Substitutions in an antibody Fv against OsmE

The target is the osmotically inducible putative lipoprotein OsmE from Escherichia coli.

Target sequence: CTAYDRTKDQFVQPVVKDVKKGMSRAQVAQIAGKPSSEVSMIHARGTCQTYILGQRDGKAETYFVALDDTGHVINSGYQTCAEYDTDPQAAK

Starting Fv, numbered sequentially along each chain: VH: QVQLVQSGAEVKKPGASVKVSCKASGYTFTIYNIHWVRQAPGQGLEWIGYIITLNGNTYYNQKFKNRVTMTRDTSTSTAYMELSRLRSEDTAVYYCARALLDDDIDSDALDIWGQGTTLTVSS VL: DIQMTQSPSSLSASVGDRVTITCKASQSLSELGYSYLNWYQQKPGKAPKLLIYAASRLASGVPSRFSGSGSGTDFTLTISPVQAEDFATYYCQQDYGLPYTFGAGTKLELK

Predicted structure:
């Protein structure tokens, strides 16, 4: 299963569309609030944050934010951290 | 100087609503988020929720979800918390507080606090 | 919700003593080397004041006689040496997961 959900059952959708490469962890939080979880990446250095945007057909809708070793965004998008962290193209 | 100044004490009857203001000065309001915390007489601290001052998104303690509304006005650097359907157990001091911004950790530690607003709910 | 248990609920100390206050969380507050545990001081009739964040990081303007340590579920606040102005109630608080929660407080009384 997944890491502990730090945002536990919130009904307000995080605003994620303005997350951009180069933002710090703090800058991402200023836009999107607290991530639901953050884990170390397996296939790259750094971490990947998960934002739960809501439910559709019983499935969580998620947005990932990948951060490098210095805590700055290297990529983000509408998929899970697991999906991102297994794709050779994910570092783009 | 950095400060948060809250509106004055309120006395309300059960079933009423209250709206507390929290005016920030000495810093850029939209950079730091505002949390609300209350303290009943002789008791500890209870987190109510927070608002992202940049975009207005709110995160509430589910205990208060259906009764609390947090808003802000960026033109006056002021945050607001409204609590409805008041009960006697809502009697408390209500604080607004600013979450610090660390270069590293995504901390919501509260580094600047307002002076508190006393709410008394009695029949 | 994450439960925060402080001990002791109160203690007495003399100026110059070393005191330790503990805080236990019902689950780990540590992730990726970060510990999401804060300490506040509150004097009667006043708002709380941040002392320590991220378990061990000293807040701006806080004297170095205050220190924090711990990780996972177990955390401590140490005051050494205790001074007269340190008479207050101390709260731990987790900011790991919503809703954020506080311990019940530890009242430090001067002998």

All structures and effects of substitutions described here come from prediction, and none has been measured.

The first design, heavy I31A/T58H, ranks higher than the start and becomes the working design. In CDR-H1, heavy I31 has a backbone hydrogen bond to target Q30, which the alanine only grazes. Heavy position 58, in CDR-H2, scarcely reaches target V12 as either threonine or histidine. These contacts do not explain the gain.

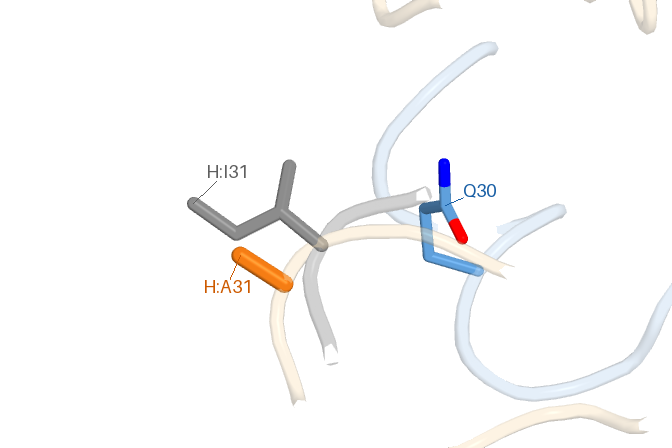
Heavy I31A beside target Q30, with the old side chain in gray, the new one in orange and the target in blue. The close-ups each come from a single predicted structure, whose polar contacts are dashed; the text follows the consensus of the predictions, so the two can differ.

Heavy D104E ranks slightly better and is kept. This CDR-H3 substitution preserves the charge and adds a methylene, and both side chains make only marginal contact with target R25. Farther off, heavy Q62 settles against target F11, but nothing local accounts for the small improvement.

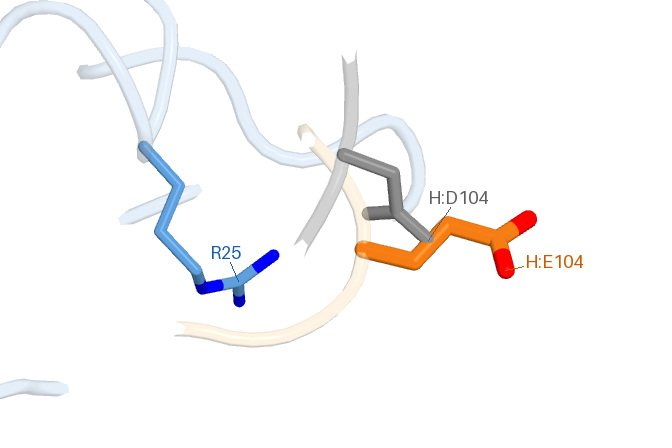
Heavy D104E next to target R25.

With heavy N57L, the design is predicted to bind far worse and is discarded. In CDR-H2, the asparagine hydrogen-bonds to the backbone of target Q13 and rests against target V15. Leucine is similar in size but cannot make that bond, so the amide probably helps position the loop. The new complex is too uncertain for its contacts to be read.

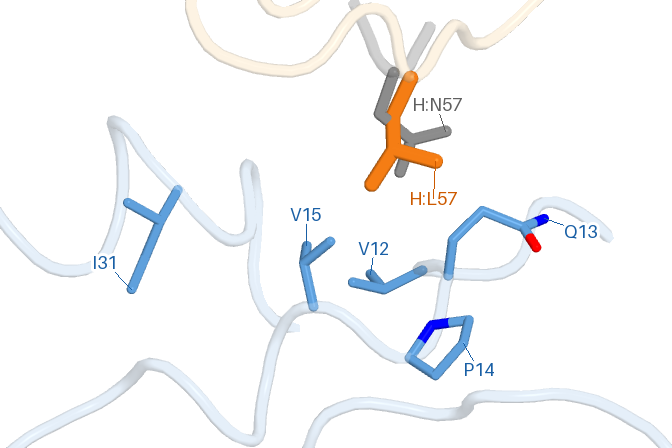
Heavy N57L among target V12, Q13, P14, V15 and I31.

Heavy A31G with light E31Q ranks about level with the working design, which stays as it is. Heavy A31 now has the backbone hydrogen bond to target Q30, and glycine keeps it. In CDR-L1, light Q31 retains the glutamate's packing and hydrogen bond at target E38 but gives up its salt bridge to target R6. CDR-H2 also trades some contacts for others.

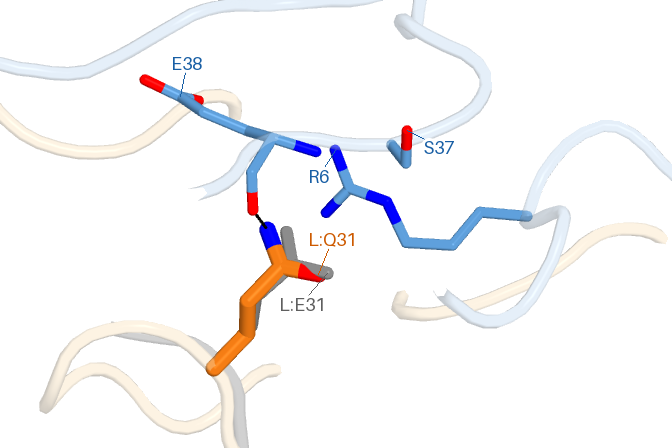
Light E31Q with target R6, S37 and E38.

Heavy N55Y/D106S leaves the ranking essentially unchanged and is not adopted. In CDR-H2, heavy N55 bonds to the backbone of target I31, whereas the longer tyrosine lies against target I31 and D18 and hydrogen-bonds to the latter. In CDR-H3, heavy D106 pairs with target R6 and touches P35, while serine contacts target R25 instead. The substitutions may each be neutral, or they may cancel.

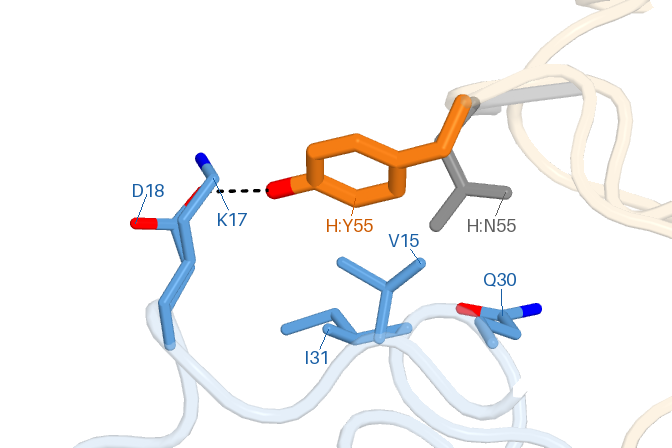
Heavy N55Y near target V15, D18 and I31.

Light E31Q on its own underperforms in silico, so the glutamate stays. Again the contacts with target E38 survive and the salt bridge to target R6 goes. The pose also moves, and heavy N57 loses its bond to target Q13. The charge may help hold the orientation in this background, although the level result alongside heavy A31G suggests that its value depends on context.

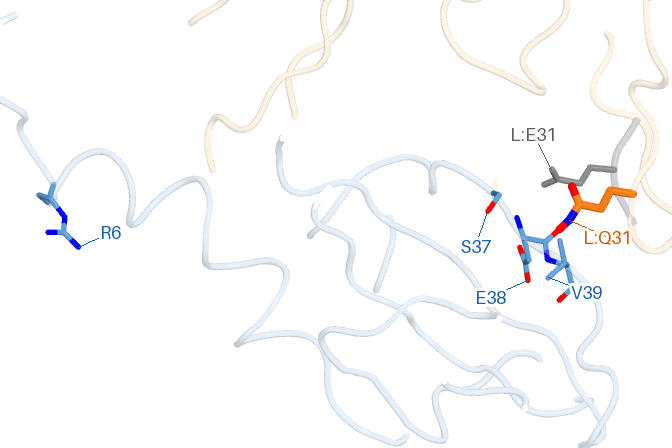
Light E31Q beside target R6, S37, E38 and V39.

Light Y100R ranks far lower and is dropped. This CDR-L3 tyrosine both lies against target K34 and hydrogen-bonds to it. Arginine would remove the ring and bring a positive charge up to a lysine, either of which could plausibly disrupt the site. The prediction gives no reliable placement for this variant.

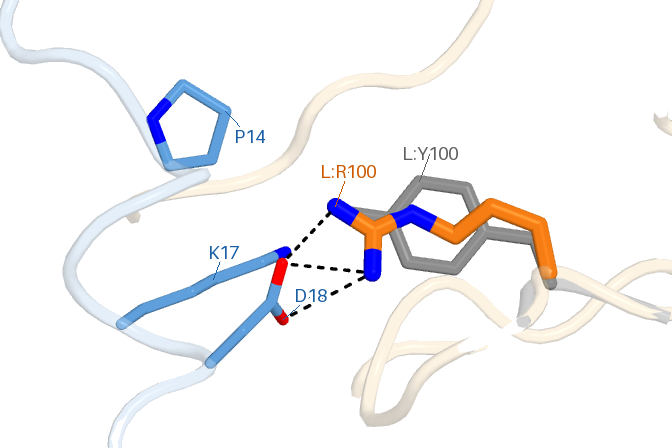
Light Y100R, with the old binder laid onto the new pose, near target P14, K17 and D18.

Heavy D103E with light D95E ranks worse, and neither is retained. In CDR-H3, heavy D103 has a backbone hydrogen bond to target R25, while the glutamate merely brushes target S24 to A26. In CDR-L3, light E95 keeps the backbone bond to target K34 and adds a salt bridge to it. However, the Fv moves, and heavy Y50 and N57 lose their bonds to the target backbone. The new ion pair apparently does not make up for that, though either substitution could be responsible.

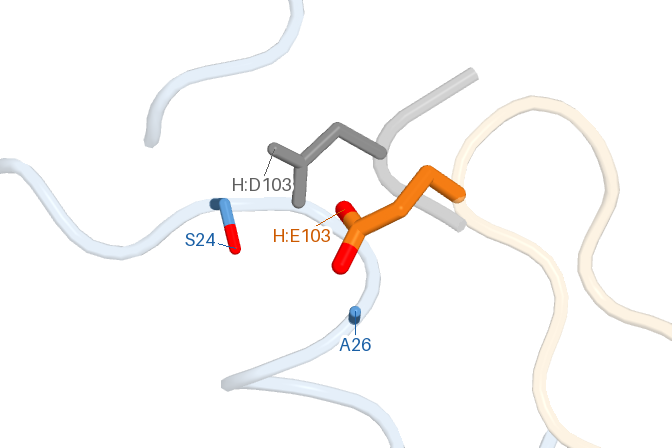
Heavy D103E with target S24 and A26.

Combining heavy D106S with light Y100L gives a design that is predicted to bind worse and is set aside. The serine loses the salt bridge to target R6 and makes only glancing contacts. The leucine loses both of the tyrosine's interactions with target K34 and finds no consistent partner. Since heavy D106S is tolerated alongside N55Y, the missing tyrosine is the likelier cause, but this pair does not isolate it.

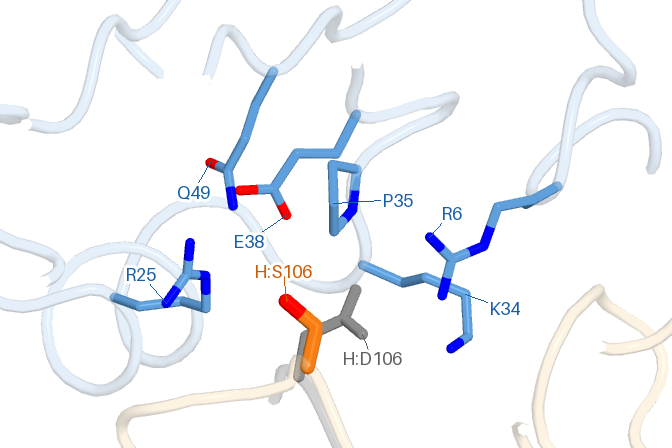
Heavy D106S among target R6, R25, K34, P35, E38 and Q49.

Heavy N33Q/H58T slightly outperforms the working design in silico and replaces it. In CDR-H1, heavy N33 hardly reaches target A29, whereas the glutamine makes a backbone hydrogen bond with target Q30. Heavy position 58 returns to its original threonine, loosening its contact with target V12. Heavy I52 and T53 also engage target Q30, and heavy D106 gains a salt bridge to target K34. A closer fit around target Q30 may explain the small gain, which belongs to the pair.

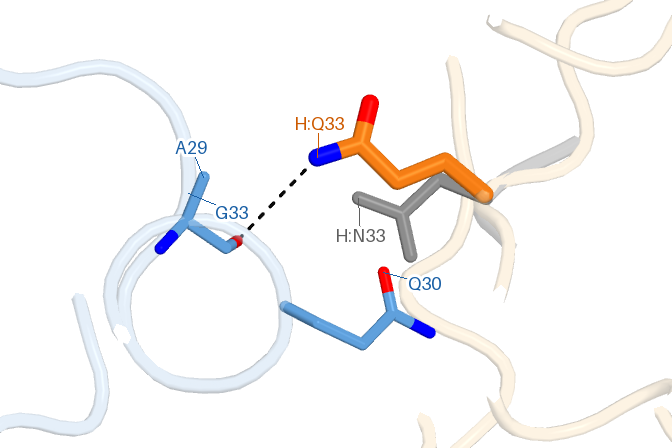
Heavy N33Q beside target A29, Q30 and G33.

Heavy D106I ranks about the same and is not carried forward. The aspartate's salt bridges to target R6 and K34 disappear, and isoleucine instead packs against target R25, A29 and P35. Some hydrogen bonds to target Q30 and K34 are lost elsewhere. Alanine, proline and the aliphatic stem of arginine offer a nonpolar surface, so packing may compensate for the lost charge.

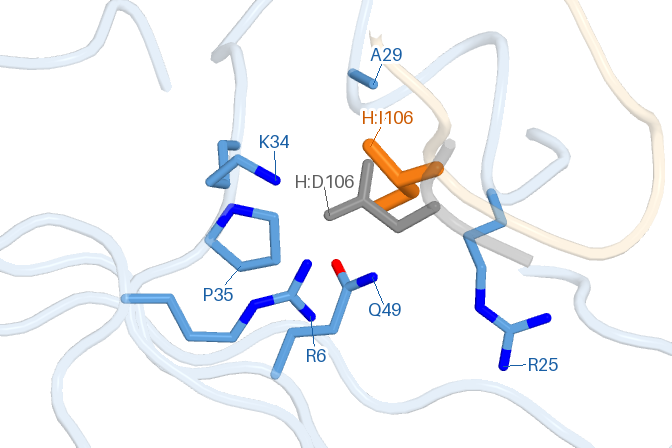
Heavy D106I among target R6, R25, A29, K34 and P35.

Light E31N/L32H makes no appreciable difference to the ranking, and the working design stands. Light N31 replaces the salt bridge to target R6 with a hydrogen bond and still bonds to the backbone of target E38. Light L32 lies across target E38, V39, S40 and T47, of which histidine keeps E38 and T47. Heavy N61 and Q62 gain backbone bonds to target Q10, perhaps offsetting the reduced packing on these strands.

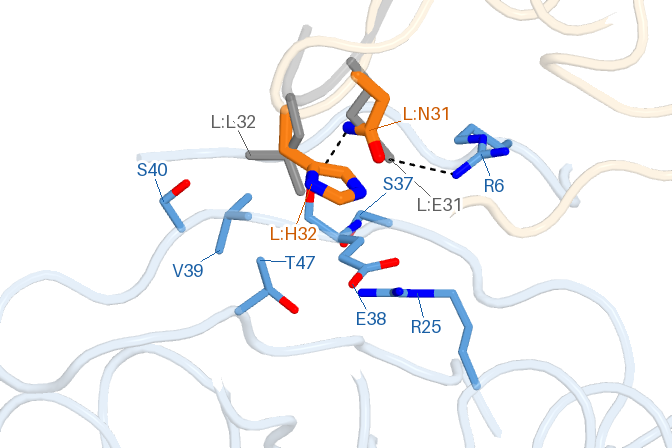
Light E31N/L32H with target R6, E38, V39, S40 and T47.

Heavy D106L is predicted to bind about as well as the working design, which keeps its aspartate. Leucine forfeits the salt bridges but sits against target R25 and P35 and makes a backbone hydrogen bond with target K34, while heavy D108 takes over the ion pair with that lysine. As with isoleucine, nonpolar packing seems a fair exchange for charge here.

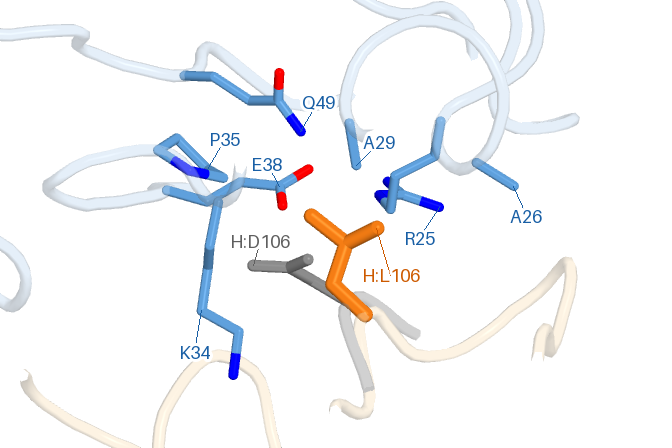
Heavy D106L near target R25, A29, K34 and P35.

Heavy E104D with light L98I ranks lower and is rejected. Heavy position 104 has a backbone hydrogen bond to target R25 with either acid. In CDR-L3, light I98 keeps the main-chain bond to target R6 and the contact with target T7, but loses the leucine's packing against target K34. The β-branched side chain may fit less well, although the design also reverses the mildly favorable heavy D104E, so both could contribute.

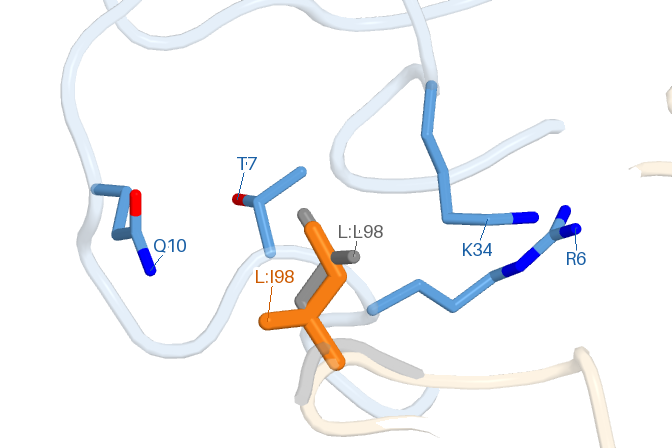
Light L98I beside target R6, T7, Q10 and K34.

Heavy D102M with light E31Q ranks higher and becomes the working design. In CDR-H3, heavy D102 only skims target A26, and methionine is similarly peripheral to target R25 and A26. Light Q31 loses the salt bridge to target R6 and the bond to target E38. Elsewhere, heavy L101 meets target Q30, and heavy D106 adds a backbone bond to target K34 while approaching the like-charged target E38. Because light E31Q alone ranks lower in an earlier background, the methionine may be helping by resettling CDR-H3, but it is never tested alone and its own contacts do not explain the gain.

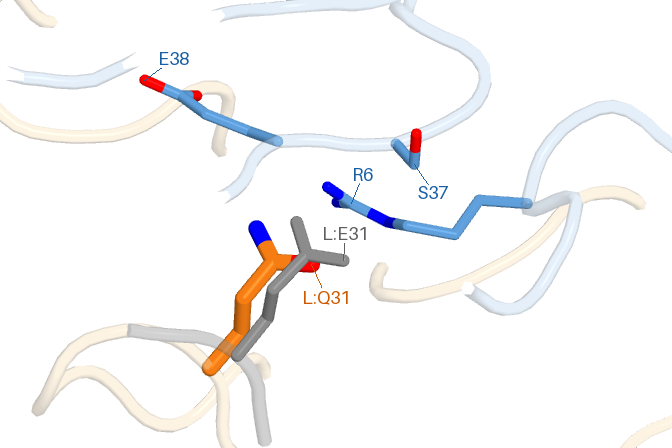
Light E31Q near target R6, S37 and E38.

This design is the best overall. It carries heavy I31A/N33Q/D102M/D104E and light E31Q and ranks far above the start, with moderate confidence in its predicted interface.

Final Fv: VH: QVQLVQSGAEVKKPGASVKVSCKASGYTFTAYQIHWVRQAPGQGLEWIGYIITLNGNTYYNQKFKNRVTMTRDTSTSTAYMELSRLRSEDTAVYYCARALLMDEIDSDALDIWGQGTTLTVSS VL: DIQMTQSPSSLSASVGDRVTITCKASQSLSQLGYSYLNWYQQKPGKAPKLLIYAASRLASGVPSRFSGSGSGTDFTLTISPVQAEDFATYYCQQDYGLPYTFGAGTKLELK

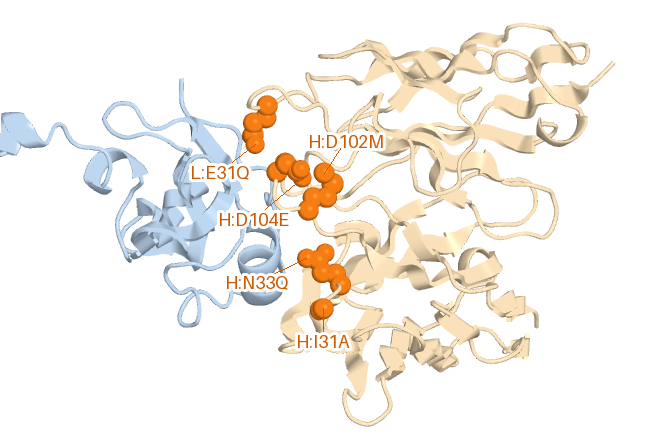
The whole final complex, with the target in pale blue, the binder in pale orange and the side chains that differ from the start as orange spheres.

Against OsmE, the predictions most clearly favor keeping a small amide at heavy N57, for the backbone of target Q13, and a tyrosine at light Y100, for target K34. Light D95 and L98 also engage that lysine, light Y36 and Y96 lie against target R6, and heavy Y50, N55 and Y59 bond to the target backbone between I31 and K34. Of these supporting residues, the tyrosines are untested. CDR-H1, heavy I52, T53 and L101 gather around target Q30, while heavy D103 and E104 hold target R25 through backbone bonds.

The favored substitutions lie mostly at lightly contacting positions: alanine at heavy 31, glutamine at heavy 33, methionine at heavy 102 and glutamate at heavy 104, with only the last tested alone. Heavy 106 accepts either aspartate or a branched hydrophobic residue, and the need for an acid at light 31 depends on the background. The predictions disfavor leucine at heavy 57, arginine and probably leucine at light 100, lengthening heavy D103 and light D95 together, and pairing light L98I with a return to aspartate at heavy 104.